Mutating a helical minibinder against a Bifidobacterium PemK/MazF toxin

The site on this target, a type II toxin-antitoxin system PemK/MazF family toxin from an unclassified Bifidobacterium, poses a mixed chemical problem. Nonpolar and aromatic side chains lie among acidic and basic ones, spread over loops, strands and helices. A binder has to cover the greasy patches without stranding charges or backbone groups away from water. All structures and binding outcomes here are computed, not measured.

Target sequence: MVMQFFKGDVICTDFHPPKGHEQTKRRYAVVISNDDFNKECNLQIVCPISNGNNGFPLHFNIEDSLLNGHDAKYGKVSGFVQVEQMKSFDLNARDTEYIGRLSPVMMRRLTSAALSCLY

Starting 71-residue minibinder: GRARELERRYNRLYNRRAKAILKEEFGIDVDDPESLRSLSDPERRRRAARVADRIGDAIIDRFERELRRLQ

The predicted pose of the binder on its target:
């Protein structure tokens, strides 16, 4: 099934394929690429959410920015969006699950931070 | 600081309004895990994304106006 992903979506997907007998490592991430890019390129630029370094300028604590981040399978989504760790994925080629959305105020901060990495 | 408190206030406003619209227009209760699964459906997600964008635009405009008054 082909899923559409939108800027601001929080997803859970496999970031690294398993090696030998290692378990697949699934992580939460936020889609930062815009809707035209996501549709036309069939690629999504995502920033992982992890236990980050509080105070690092490119790590953004989710706090109360997540609309519906409750997922009984994975627990409550929490942590830091790590903007400097942005990656280009084909989320439909991975075992990706939709989790929720980040607020537009947080997405403005993340977008500005991502742009600051380029200019 | 005051800017961070303003941001948190608007995040909560967005969450309240988006939750209300999801329930009213799509029958989705974000406090019900079974209801949240319907957000995986592509058509419902497309409609929900358009609503979220509309709410987001209004809230960002208001947030930016108030932020300017703090500066």
């Amino acid at each position: 099934m082909v899923m559409q992903f939108f800027k601001g979506d929080v997803i859970c997907t496999d970031f690294h394929p398993p090696k030998g007998h290692e378990q697949t490592k699934r992580r939460y991430a936020v889609v930062i690429s815009n809707d035209d890019f996501n549709k036309e390129c069939n690629l999504q630029i995502v920033c992982p959410i992890s236990n980050g370094n509080n105070g690092f300028p490119l790590h953004f604590n989710i706090e109360d920015s997540l609309l519906n981040g409750h997922d009984a399978k994975y627990g409550k989504v929490s942590g830091f969006v790590q903007v400097e760790q942005m990656k280009s994925f084909d989320l439909n080629a991975r075992d990706t699950e939709y989790i929720g959305r980040l607020s537009p105020v947080m997405m403005r901060r993340l977008t500005s931070a991502a742009l600051s990495c380029l200019y | 600081g005051r800017a961070r408190e303003l941001e948190r206030r608007y995040n909560r406003l967005y969450n309240r309004r988006a939750k209300a619209i999801l329930k009213e227009e799509f029958g989705i209760d974000v406090d019900d895990p079974e209801s949240l699964r319907s957000l995986s459906d592509p058509e419902r997600r497309r409609r929900a994304a358009r609503v979220a964008d509309r709410i987001g635009d209004a809230i960002i405009d208001r947030f930016e106006r108030e932020l300017r008054r703090l500066q």

Round 1. The binder takes four mutations: E7K, L36Y, I60L and F63P. In helix 1, E7 lies against target V105 and forms a salt bridge with target R109, while L36 in helix 2 touches target N68. In helix 3, I60 covers target P104 and V105, and F63 also meets that valine. Following these mutations, the binder is predicted to bind far more weakly than the starting design, which is retained. The variant has no dependable placement on the target. Lysine facing arginine and proline inside a helix are both plausible causes, but their effects cannot be separated here.

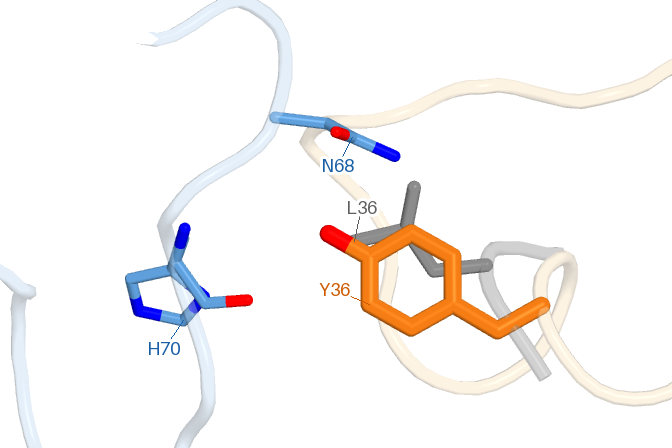
L36Y near target N68 and H70, overlaid on the earlier design's pose, with the old side chain gray, the new one orange and target residues blue. Each close-up shows one of several predicted models, with close polar atoms joined by dashes; the description keeps to bonds found in a majority of the models.

Round 2. S40N and A52L alter two binder residues that only graze the target, S40 at target M1 and A52 at target R101. The predicted affinity of this variant, set against the starting design, comes out ahead, and both mutations carry forward. The new contacts remain light: N40 brushes target M3 and Y98, and L52 brushes target L67 and R101. Elsewhere, binder P33 reaches target A72 and binder D53 pairs with target R101, while binder V30 leaves target N68 and binder R45 loses its salt bridge to target D9. The gain may come from a small resettling of the interface.

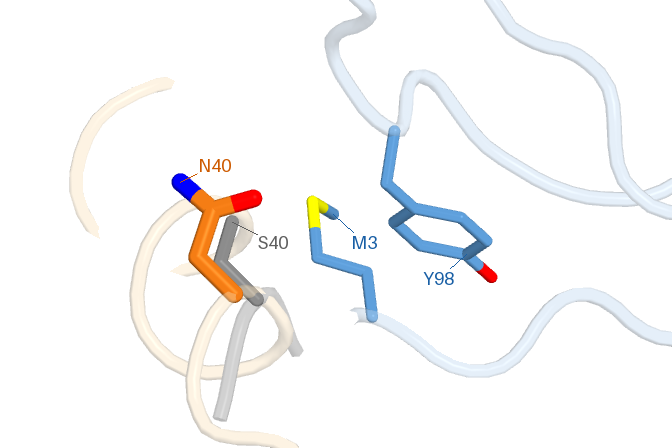
S40N with target M3 and Y98.

Round 3. E7N and E64K replace two binder glutamates. E7 touches target V105 and pairs with target R109, and E64 in helix 3 pairs with target R108. Predicted verdict against the best design so far: a large loss, so neither is kept. No reliable binding geometry emerges. Removing the acidic partners of both arginines, and adding a positive charge beside them, probably spoils the match to this basic target helix.

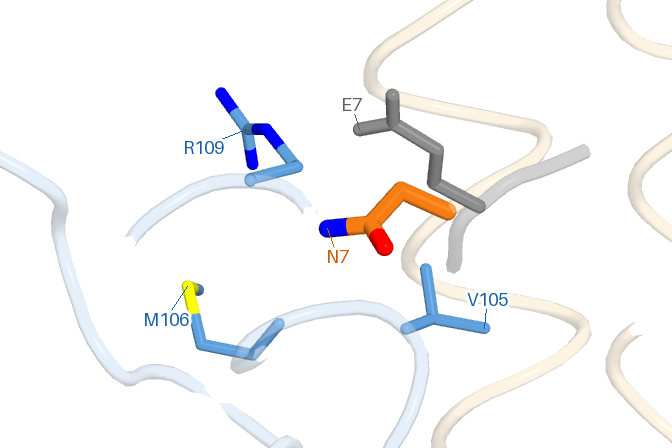
E7N with target V105, M106 and R109.

Round 4. The mutations are Y10I, L22E, D32S and R46P. Binder Y10 and L22 lightly touch target V105 and L67, respectively. The binder's loop residue D32 has no lasting partner, and its R46 rests on target F6. The modelled complex is likely far looser than with the best design so far, and the set is dropped. Its contacts are too uncertain to read. Proline, which lacks a backbone NH, may disrupt helix 3, though the other mutations could also contribute.

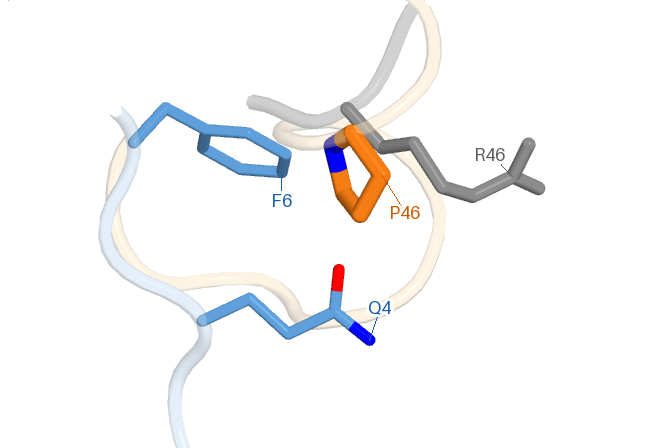
R46P with target Q4 and F6.

Round 5. E7P and L22F both fall in helix 1, where E7 contacts target V105 and R109, and L22 skims target L67. Following these mutations, binding is expected to be much weaker, and the best design so far stands. The variant finds no well-defined position. Proline removes the charge needed for the salt bridge and may distort the helix, while the phenylalanine's own effect is unknown.

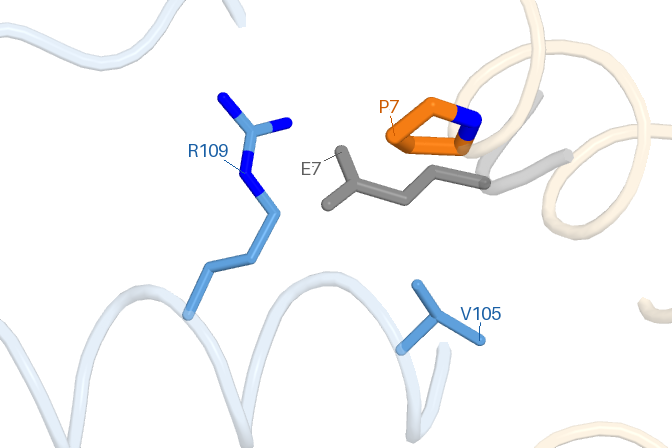
E7P with target V105 and R109.

Round 6. R45Y changes a helix 3 arginine that lies against target M3, F6 and Y98 and hydrogen-bonds to the backbone of target Q4. The computed affinity comes out behind that of the best design so far, so arginine stays. Tyrosine keeps the packing with target F6 and Y98 and adds a hydrogen bond to target D9, but gives up the M3 contact and the Q4 bond. Binder R46 also leaves target F6. The long, rigid phenol may be unable to satisfy these neighbours together.

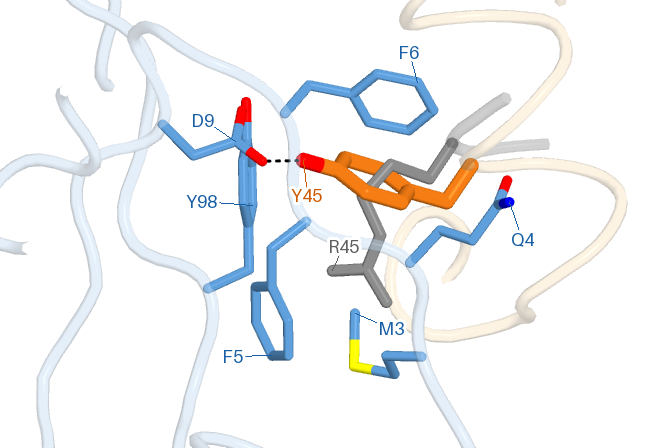
R45Y with target M3, Q4, F6, D9 and Y98.

Round 7. E7K is tried alone, reversing the charge of the binder residue that sits on target V105 and pairs with target R109. Predicted verdict: a large loss, and glutamate is retained. No trustworthy complex forms, most likely because attraction to the arginine becomes repulsion. This mutation alone could account for round 1, and it fits the losses in rounds 3 and 5, which also remove the carboxylate.

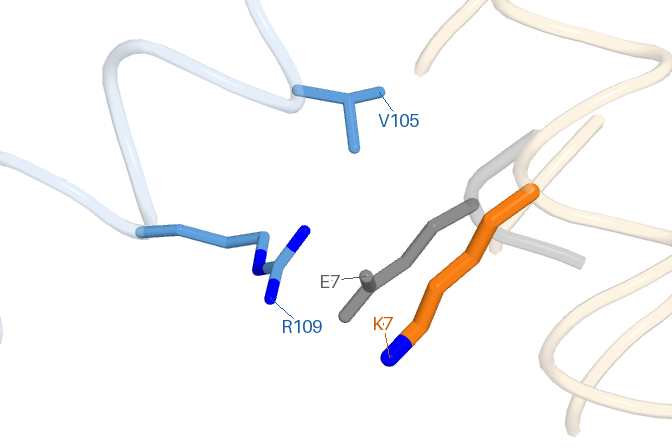
E7K with target V105 and R109.

Round 8. L36F enlarges a helix 2 leucine that now only just reaches target N68 and I99. The complex is predicted to be tighter than with the best design so far, and L36F is adopted. The ring lies across target N68 and the strand residues Y98, I99 and G100. Binder V30 regains target N68, although binder P42 loses target M1. A broad, flat side chain appears to cover strand surface that leucine leaves open.

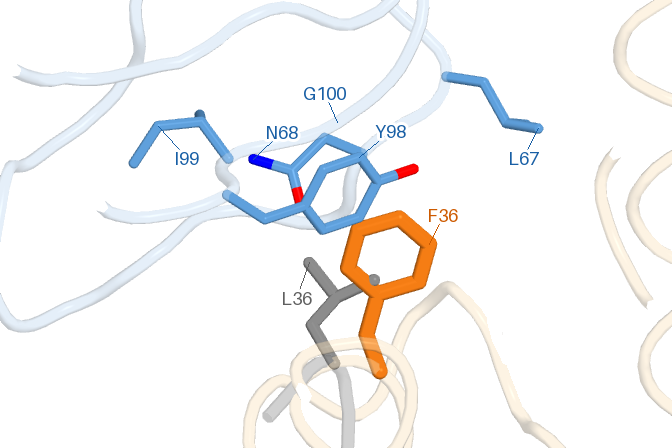
L36F with target N68, Y98, I99 and G100.

Round 9. A18V adds two methyl groups to the helix 1 alanine that rests on target L67. Following A18V, the binder is predicted to bind more weakly than the best design so far, so alanine remains. Valine touches the same leucine, and binder R45 gains a salt bridge with target D9, so the contacts do not explain the loss. Crowding or valine's lower helix propensity may be responsible.

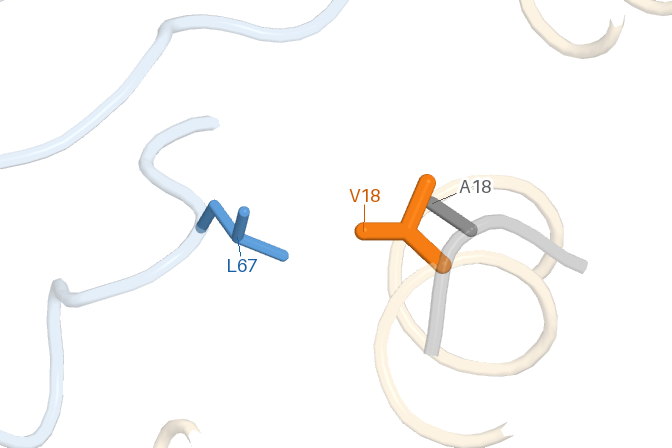
A18V with target L67.

Round 10. A18R puts a long, charged side chain in place of the same alanine against target L67. Its predicted affinity falls far behind the best design so far, and it is discarded. Arginine still meets that leucine and hydrogen-bonds to the backbone of target N68, while binder Y14 and E64 gain packing with target L67 and R108, respectively. However, binder N15 loses its bond to the target D64 backbone, binder V30 leaves target L67, and binder F36 leaves target N68. The added bulk seems to disturb the fit around this target loop.

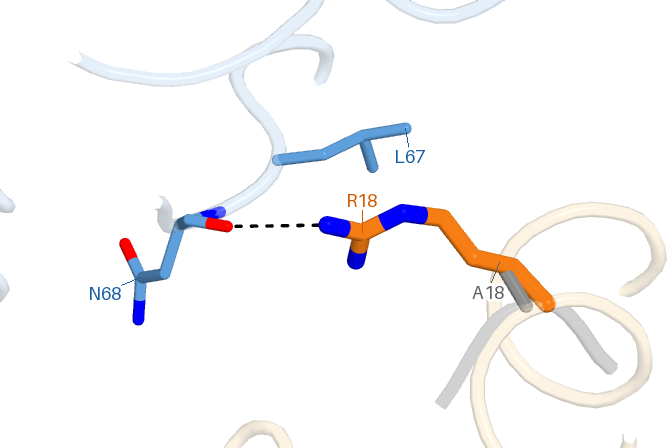
A18R with target L67 and N68.

Round 11. Y14R replaces the helix 1 tyrosine that covers target S103 and P104. Computed verdict: a large loss, so tyrosine stays. The variant cannot be placed with any certainty. Aromatic rings stack well on proline, and a flexible arginine probably forfeits that fit while bringing positive charge toward an already basic target helix.

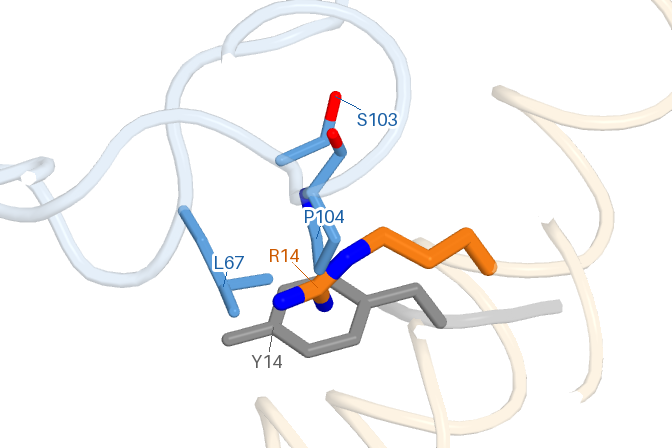
Y14R with target L67, S103 and P104.

Round 12. R45H changes the binder arginine that at this stage touches target Y98 and bonds to the target Q4 backbone. The modelled complex is likely tighter than with the best design so far, and histidine carries forward. It keeps both interactions, packs against target M3 and F6, and hydrogen-bonds to target D9. Binder N40 now lies against target Y98 and bonds to its backbone, and binder P42 regains target M1. Tyrosine also reaches D9 in round 6, so the advantage probably lies in a smaller ring that does so while holding Q4 and M3.

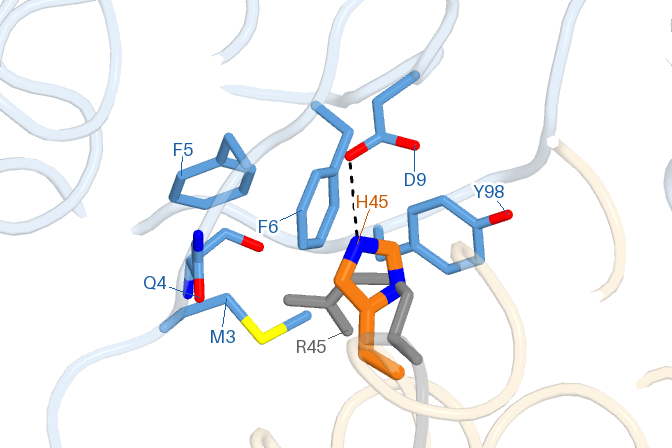
R45H with target M3, Q4, F6, D9 and Y98.

Round 13. E64K and L67N sit late in helix 3. Binder E64 forms a salt bridge with target R108, which the binder's own L67 only brushes. Following the pair, predicted binding is far weaker than for the best design so far, and both are dropped. No dependable arrangement is found. Repulsion between lysine and the target arginine would fit both this result and round 3, but E64K appears in each with another mutation.

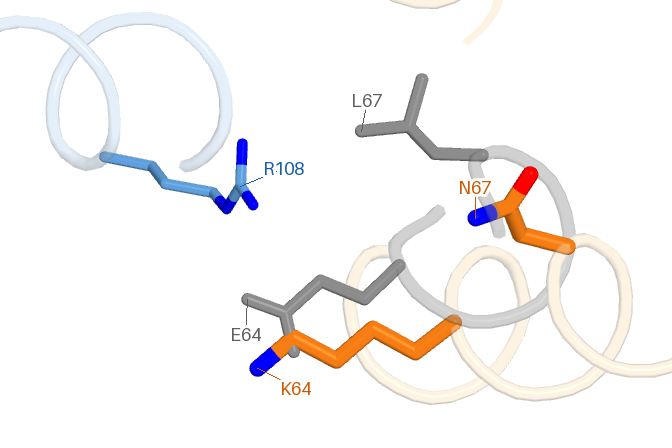
E64K and L67N near target R108, overlaid on the earlier design's pose.

Round 14. The mutations are R4E, A18S, R37M and I60M. Binder R4 pairs with target E63 but sits near the like charge of target R109, and binder A18 touches target L67. Binder R37 pairs with target E97, and binder I60 covers target P104, V105 and R108. The predicted affinity comes out ahead of the best design so far, and all four are kept. E4 has no persistent contact, S18 and M60 keep their predecessors' partners, and M37 lies against target E97. Binder F63 loses its contact with target R108. Relief of repulsion near target R109 may outweigh the lost salt bridges, but no single mutation can be credited.

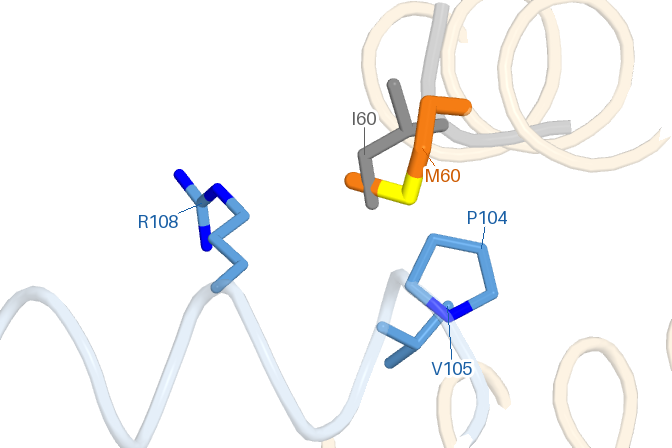
I60M with target P104, V105 and R108.

Round 15. A49S adds a hydroxyl to the helix 3 alanine that touches target F6. Predicted verdict: about neutral, and the best design so far is unchanged. Serine meets the same ring and makes no new hydrogen bond to the target, suggesting that either small side chain fits.

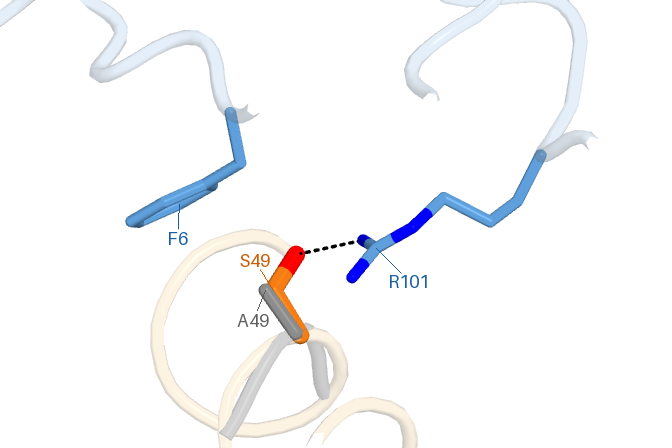
A49S with target F6 and R101.

Round 16. N15V is combined with A49S. Binder N15 bonds to the backbone of target D64 and touches target L67, while binder A49 rests on target F6. The complex is expected to be tighter than with the best design so far, and both mutations are adopted. Valine trades the hydrogen bond for packing along target S65, L66 and L67, and S49 stays on target F6. Binder N11 gains packing with target S103 and V105, and binder F63 regains target R108. Since A49S alone is about neutral, N15V probably supplies the gain through better nonpolar coverage of the loop.

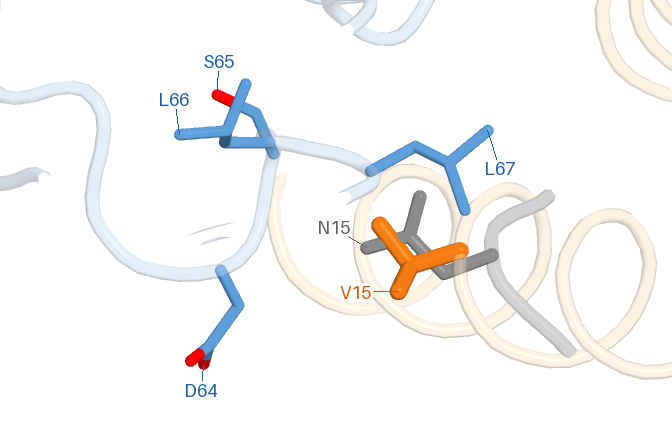
N15V with target D64, S65, L66 and L67.

Round 17. F36L and E43M are made together. Binder F36 spans target Y98, I99 and G100, whereas binder E43 only grazes target M1. Following these mutations, the binder is predicted to bind more weakly than the best design so far, and neither is kept. Leucine meets target N68 instead of the strand, and M43 finds no stable partner. Binder M37 loses target E97, and binder P42 loses target V2. Together with round 8, this points to the missing ring as the likely cause.

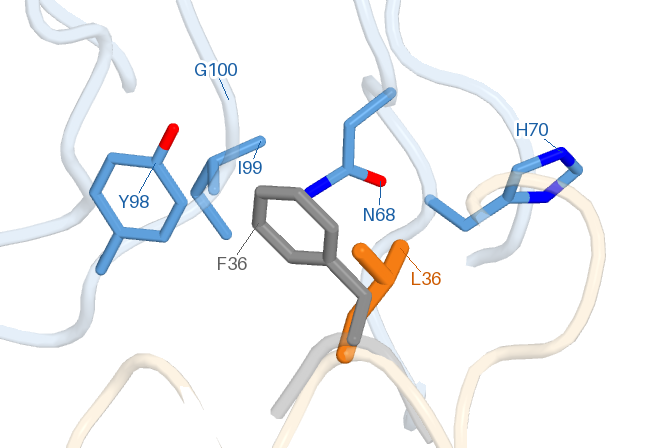
F36L with target N68, H70, Y98, I99 and G100.

The best design overall comes from round 16 and is predicted to bind far more strongly than the start. It carries R4E, N15V, A18S, L36F, R37M, S40N, R45H, A49S, A52L and I60M.

Final sequence: GRAEELERRYNRLYVRRSKAILKEEFGIDVDDPESFMSLNDPERHRRASRVLDRIGDAIMDRFERELRRLQ

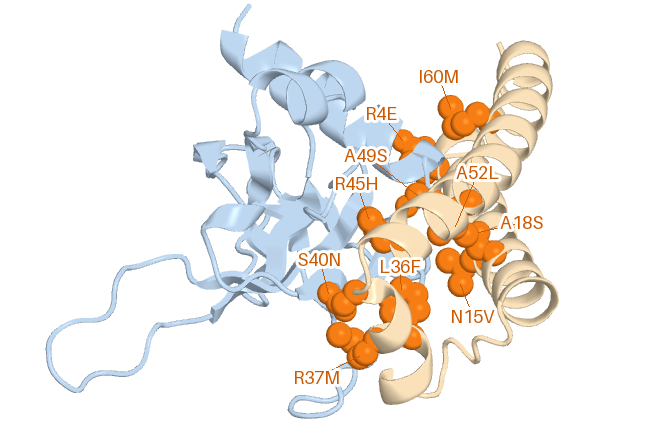
The whole final complex, with the target pale blue, the binder pale orange and side chains that differ from the start shown as orange spheres.

Around the target's basic helix, the predictions favor glutamate at binder position 7 facing target R109, an aromatic ring at 14 over target S103 and P104, and nonpolar side chains at 60 and 63 against target V105 and R108. Binder N11, never varied, adds hydrogen bonds to target S103 and the M106 backbone. Glutamate at binder position 64 is the cautious choice, although its salt bridge is not among the final contacts.

At the target loop around L67, they favor a compact nonpolar residue such as valine at binder position 15 and a small one, alanine or serine, at 18. The target strand from Y98 to G100 suits phenylalanine at binder position 36. Histidine at 45 combines packing with hydrogen bonds to target Q4 and D9, and a small residue at 49 suffices against target F6.

The predictions disfavor positive charge at binder positions 7 and 14 and probably 64, bulk at 18, leucine in place of the ring at 36, and tyrosine at 45. Every variant that adds a proline to a helix also fares far worse, though always alongside other mutations. An extra hydrogen bond appears to be of little help here when it displaces the contacts around it.